Changes to a minibinder against an Acetobacteraceae protein tyrosine phosphatase

The target was a protein tyrosine phosphatase from Acetobacteraceae, or possibly one domain of it: MSQKSTFFPVKAFKIWCNSLFKDHAILRIFWTNLSPVVPHQIWRANHPTPYRFKKLTKKLGLKSAINLRGNRPTCGSDLLGRKTCLHLELPYEDMAFESRNFPQKDRILRFYTLWETLPKPMLIHCKSGADRAGIASALILLFEGKKVSEAKKQLHWRFLHFRHSRTGVLDQFLELYQTTGEVKNIPFLEWIKNHYEDEKLREIIQRSRACKNKAQSQPNKKK

The starting design was a 63-residue minibinder with three helices: MKWSDEQLNRIFREFDEIFLAGDPSAKKKLKALAKRNGMTLKILVREYQRMEKRYEAELEKSS

Structure prediction before any mutation:
């Protein structure tokens, strides 16, 4: 069985893991996964409990929130979150993103409109605060004209995002813009509208995953 | 040992401040907060979660 391809000193890795495990970082991640995206303007988090939603709204002065899980009427946490925002008179918009596929063009454009029009400070949240909050945060930074090198930091293991799982497609999306648009000085929103082939990319990745599943379930006996 | 809602609200404000500050010594500060108020860190987290459940119940009654 081969080692991971990444060369990483064992001693440094153990020290880093011990720091994360014994330090406040793991407690903070599981409790809130709260972090600023744009200082004083945009915050990202996991799905807050109603009590935490109330506390964060007051403490951060929140004027709006975006539910990156979308409307989930059979989910108790979704129902409670909506009721909390209604009680707090906090505008709460649904903007579902996927964590395991290339983001759909029309959802990116709708998210741009919500980001542009909703009052700040604003909270964006998903379930864990890792993948959907990460890509949405990266999109906001790109909407503001930041480079992919800065935006991609929102898809980071410190938020419990792992690029080597199926959620790594979100990293691939950012790399696609970087290599096919950013290097040509094409603004992100123009690239989305005119150069991003979301339907084709989504079809390709789903076919690739289907082929892997089929190959794993069948013995390699050909040729 | 019992804490009034007013005492808990003061404790939980500081609890939240520690997380918002992003201080790498947050666990140490939370332990100190708990000790100053006659509780362990485990009890502090339990009381926070209890308050979360109470608020959820209040919301379900309201509409």

Helix 1 laid F12, F19 and L20 against target Y51, W31 and L34, respectively, while its D16 and E17 formed salt bridges with target K55 and K59. Helix 2 touched target H24 through K27. Helix 3 gathered Y48, M51, E52 and Y55 around target Y51, then ran past target P50, L80, T84 and H87. Every structure and effect described here was computed, and none was confirmed by experiment.

Mutant 1. L20K replaced the helix 1 leucine that rested on target L34. Predicted binding was far weaker than for the starting design, and the binder could not be placed reliably. Putting a charge on a hydrophobic contact probably cost packing, and nearby target K59 may have repelled the lysine.

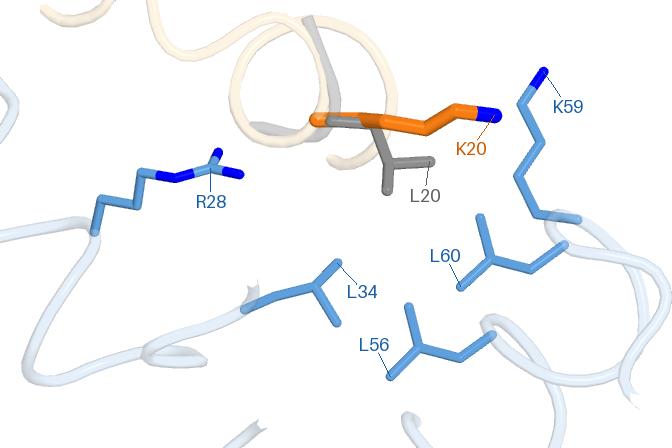
L20K overlaid on the earlier pose near target L34, L56 and K59, with the old side chain gray, the new one orange and target residues blue. Here and below, any dashes link polar atoms that lie close in one sampled model; the text goes by what most predictions agree on, which may be fewer bonds.

Mutant 2. L59H changed a helix 3 leucine that lay against target P50, T84 and H87. This was predicted to be very harmful, leaving no dependable binding arrangement. A flat, polar imidazole may have been a poor substitute for an aliphatic side chain in this patch.

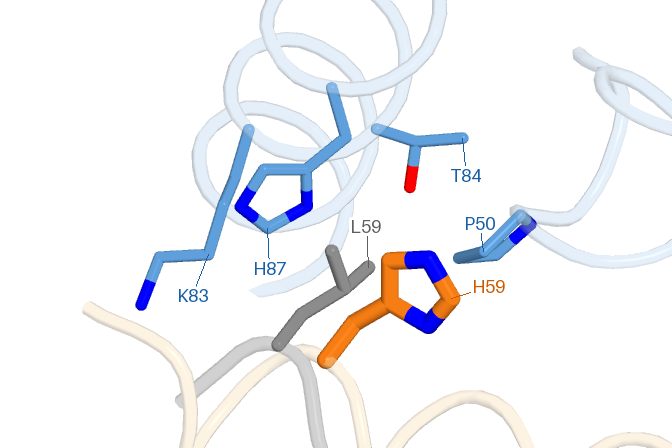
L59H beside target P50, K83, T84 and H87.

Mutant 3. D23L, K27I and L59H were made together in the starting design. Loop residue D23 had no lasting target contact, K27 touched target H24, and L59 met target P50, T84 and H87. The set was expected to reduce affinity sharply, and its placement was uncertain. L59H alone had done the same, so little could be learned about the other two changes.

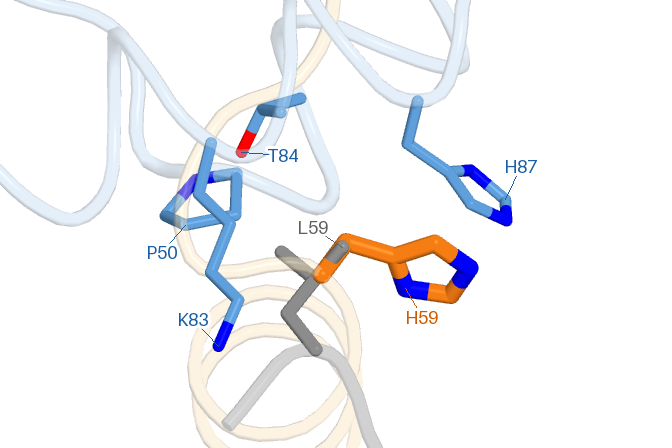
L59H overlaid on the earlier pose, with target P50, K83, T84 and H87.

Mutant 4. N9Y altered a helix 1 residue that grazed target Y51. With it came Y55R, at a helix 3 tyrosine that packed against target P50, Y51 and K54 and hydrogen-bonded to target H87. The pair was predicted to diminish binding greatly, and no trustworthy pose emerged. Trading an aromatic ring for a positive charge beside target K54 was a plausible cause, though the larger residue at position 9 could also have interfered.

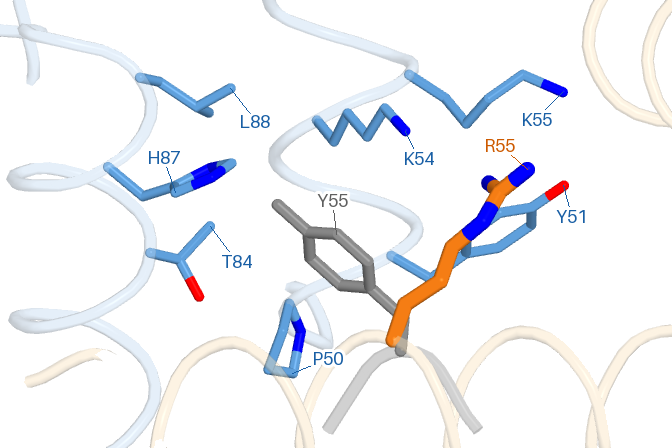
Y55R overlaid on the earlier pose among target P50, Y51, K54 and H87.

Mutant 5. L59I exchanged the leucine facing target P50, T84 and H87 for its isomer. The change was expected to enhance affinity, and this became the best design so far. I59 kept target T84 and H87 but touched K83 in place of P50. Taken with the histidine result, this suggested that the site preferred an aliphatic side chain, with branching near the backbone giving a better fit.

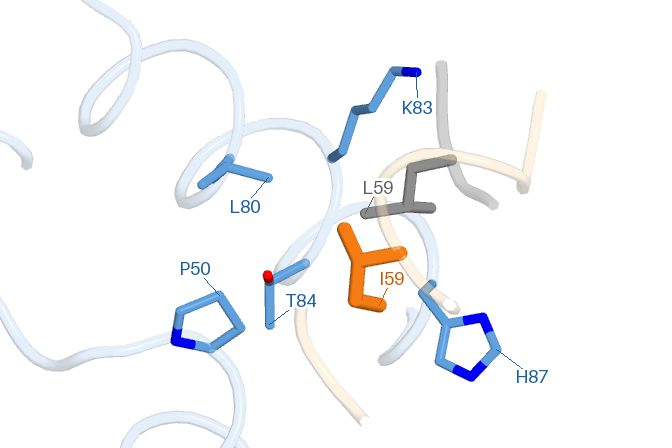
L59I with target P50, K83, T84 and H87.

Mutant 6. F19M and E56D were added to the L59I design. There, F19 of helix 1 sat among target L20, F21, L27, F30 and W31, and E56 of helix 3 leaned on target L80. Predicted binding was much weaker. The binder shifted, M19 retained only target F30, and D56 moved to target P50 and the backbone of Y51. Binder I59 picked up target P50, but binder N9 and F12 lost target Y51, and binder F15 lost target L27. This mutant alone could not separate the two changes.

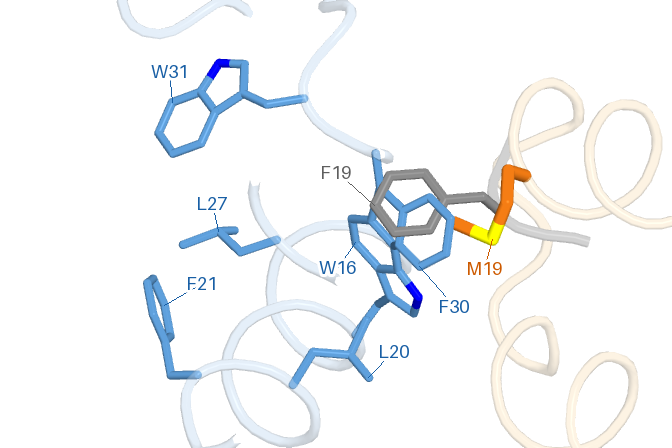
F19M among target L20, F21, L27, F30 and W31.

Mutant 7. E56D alone shortened the glutamate resting on target L80 by one methylene. It was expected to hurt badly. D56 again packed against target P50 and hydrogen-bonded to the backbone of target Y51, and the binder again shifted, losing the same N9, F12 and F15 contacts. Helix 1 found new ones with target T32, K55 and K59, evidently without compensating. The shorter side chain seemed to favor a poorer seating, enough to account for mutant 6 without F19M.

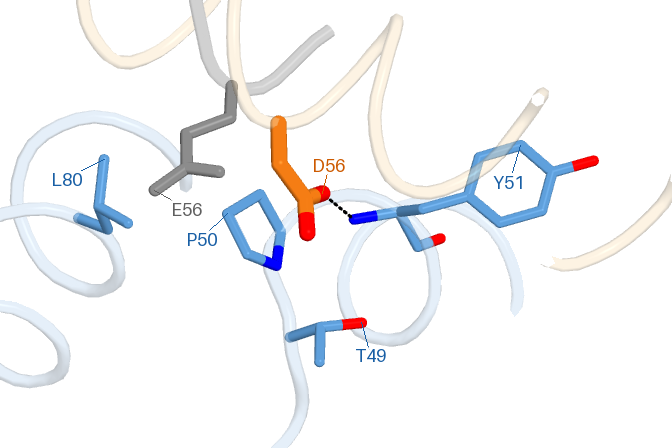
E56D near target T49, P50, Y51 and L80.

Mutant 8. L30F and Y48W enlarged two side chains. L30 of helix 2 only brushed target L20 and L27, while Y48 of helix 3 packed against target F30 and Y51 and hydrogen-bonded to target K55. The pair was predicted to be harmful, so the L59I design remained the best so far. Binder F30 reached target L20, and W48 contacted target F30, Y51, R52 and K55 but lacked the hydrogen bond. Binder L20 gained target K59, yet N9, F12 and F15 again lost their contacts. The added bulk may have displaced helix 1, though neither change could be singled out.

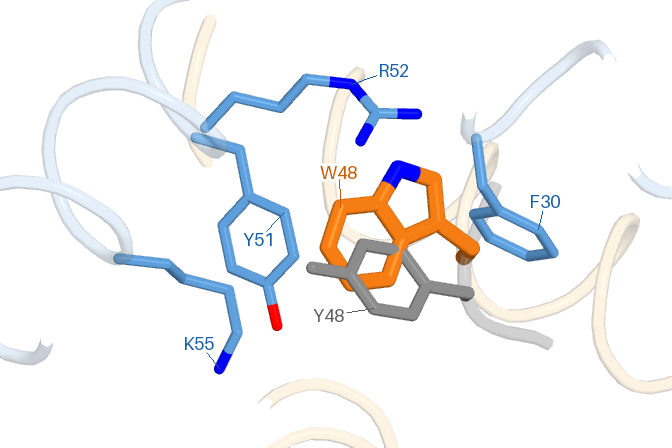
Y48W with target F30, Y51, R52 and K55.

Mutant 9. E52Q and Y55D both fell in helix 3. E52 had a hydrogen bond to target T49, a salt bridge to target R52 and packing against target T49 and Y51, while Y55 covered target P50, Y51 and K54. Predicted binding was far weaker, with no reliable placement. Losing the charge pair, the aromatic surface or both could have been responsible.

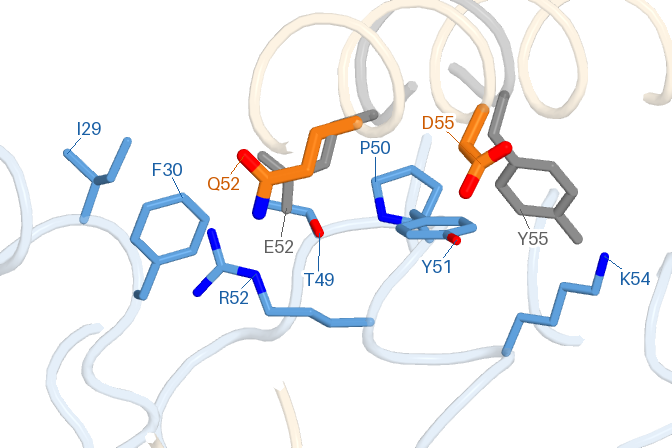
Y55D and E52Q overlaid on the earlier pose near target T49, P50, Y51, R52 and K54.

Mutant 10. R13D, G22I and K27V were combined on the L59I design. R13 of helix 1 had no consistent partner, and loop residue G22 skimmed target F8 and W16. K27 touched target S19 and H24 and formed a salt bridge with target D23. The trio was predicted to boost binding and became the best design so far. D13 paired with target K55, I22 packed against target F8, F13, W16 and W31, and V27 kept target S19 and H24 without the salt bridge. The backbone of binder F12 also gained a hydrogen bond to target K55. Better charge matching and coverage of an aromatic patch were both plausible reasons, but no change was tested alone.

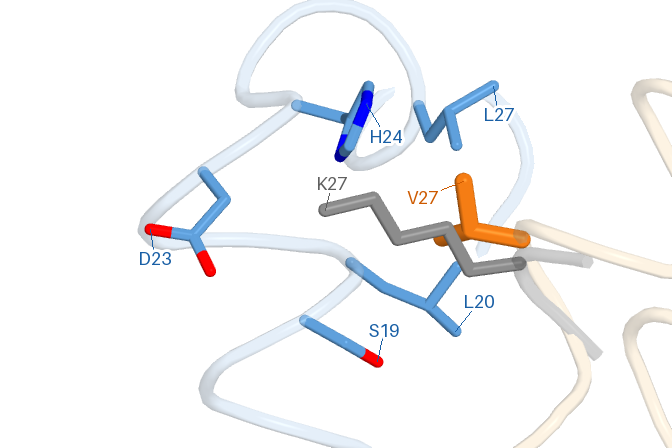
K27V beside target S19, D23 and H24.

Mutant 11. E60L changed a residue late in helix 3 that touched target L80 and made a backbone hydrogen bond to target K83. It was predicted to be harmless but no improvement, and was not kept. L60 still met target L80, without the hydrogen bond. This edge of the interface seemed to accept either kind of side chain.

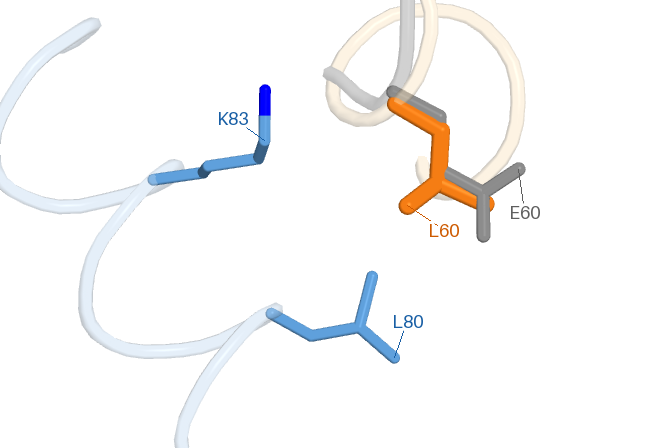
E60L with target L80 and K83.

Mutant 12. L20W put a large ring in place of the leucine on target L34. Predicted binding was essentially unchanged, and leucine stayed. W20 spread across target M1, L34, L56 and K59, and binder D16 gained a salt bridge to target R52. However, binder Y48 lost its hydrogen bond to target K55, and binder E52 lost its salt bridge to target R52 and its packing on T49. Gains and losses may have cancelled. Alongside L20K, this suggested that hydrophobic character mattered more here than size.

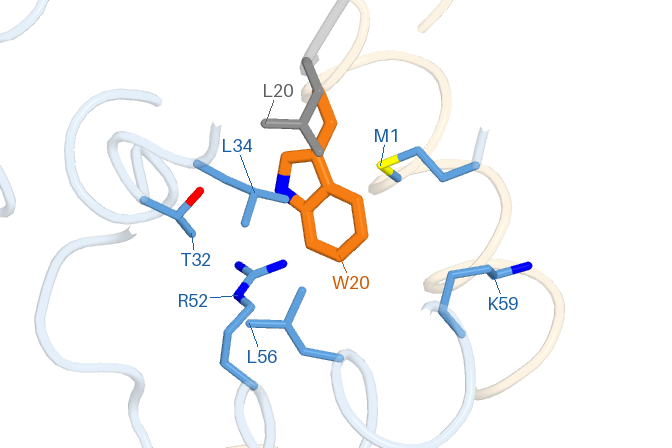
L20W among target M1, L34, L56 and K59.

Mutant 13. F19L, D23M and Y55L were made together. In the best design so far, F19 contacted target W16, L20, L27 and F30, binder D23 scarcely reached target W16, and Y55 lay on target P50, Y51 and K54. The combination was expected to reduce affinity severely and gave no convincing pose. As with arginine and aspartate, leucine may have failed to replace the broad ring at position 55, but each of those substitutions had come with other changes.

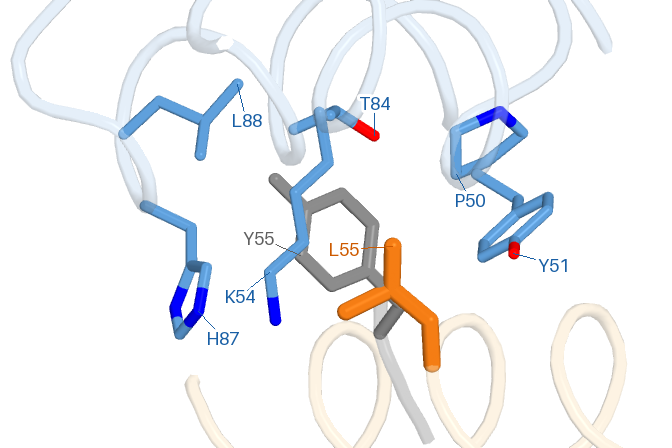
Y55L with target P50, Y51, K54 and H87.

Mutant 14. N9D altered the asparagine that now hydrogen-bonded to target Y51, and R50I altered a helix 3 residue with no regular target contact. The pair was expected neither to help nor to hurt, and was set aside. D9 preserved the hydrogen bond and I50 found no steady partner, consistent with the neutral result.

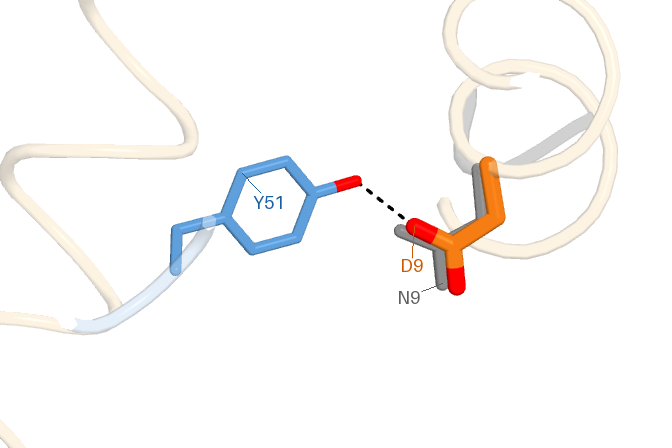
N9D beside target Y51.

Mutant 15. N9D and F19M were added to mutant 10, in which N9 hydrogen-bonded to target Y51 and F19 met target W16, L20, L27 and F30. The pair was predicted to be helpful, and both changes were kept. D9 held the hydrogen bond, while M19 retained target L20, L27 and F30 and exchanged W16 for W31. The backbone of binder A21 gained a hydrogen bond to target W16, and binder E17 lost its salt bridge to target K59. Flexible methionine may have fitted this pocket better when E56 was intact. The neutral result of mutant 14 pointed toward F19M, but did not isolate it.

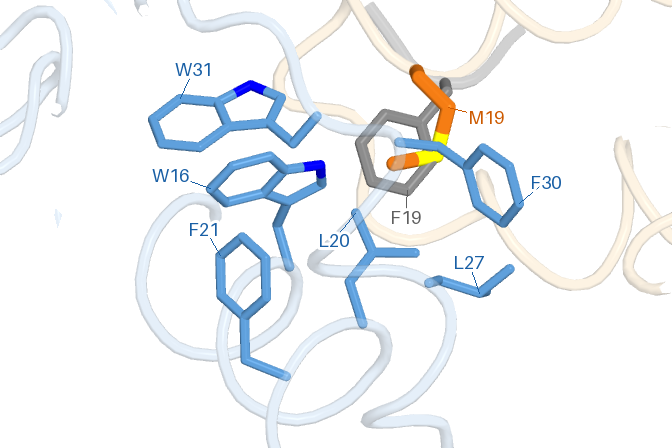
F19M with target W16, L20, L27, F30 and W31.

Mutant 15 was the best design overall, carrying N9D, R13D, F19M, G22I, K27V and L59I. Its predicted binding was far stronger than that of the starting design, and its interface was modelled with confidence.

The final sequence was: MKWSDEQLDRIFDEFDEIMLAIDPSAVKKLKALAKRNGMTLKILVREYQRMEKRYEAEIEKSS

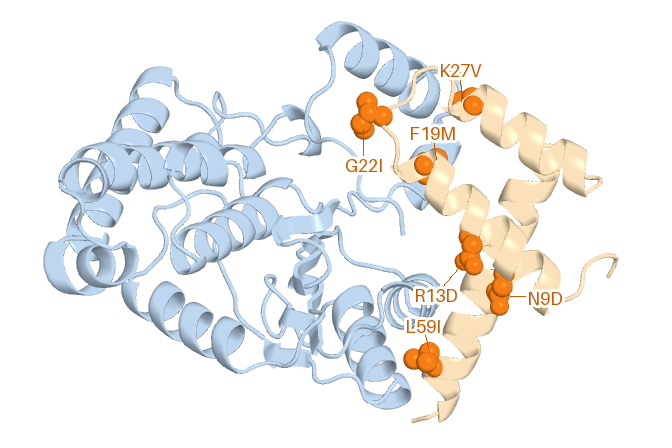
The whole final complex, with the target pale blue, the binder pale orange and side chains that differ from the start as orange spheres.

Against this target, the predictions favored a binder that covered hydrophobic patches and offered acidic residues to the basic ones. On helix 1 and the following loop, that meant methionine at 19 against target L20, L27, F30 and W31, a hydrophobic residue at 20 on target L34, and isoleucine at 22 on target F8, F13 and W16. Aspartates at 13 and 16 met target K55, with D13 also reaching target K59. The support for positions 13, 19 and 22 came only from combined changes.

Target Y51 was the hub, ringed by binder F12, Y48, M51, E52 and Y55, with a hydrogen bond from either asparagine or aspartate at 9. Further along helix 3, the predictions favored the longer glutamate at 56 against target L80 and isoleucine at 59 against target K83, T84 and H87, while position 60 was tolerant. The clearest things to avoid were lysine at 20, aspartate at 56 and histidine at 59. Less certainly, the predictions also argued against replacing Y55, neutralizing E52 or enlarging positions 30 and 48 together.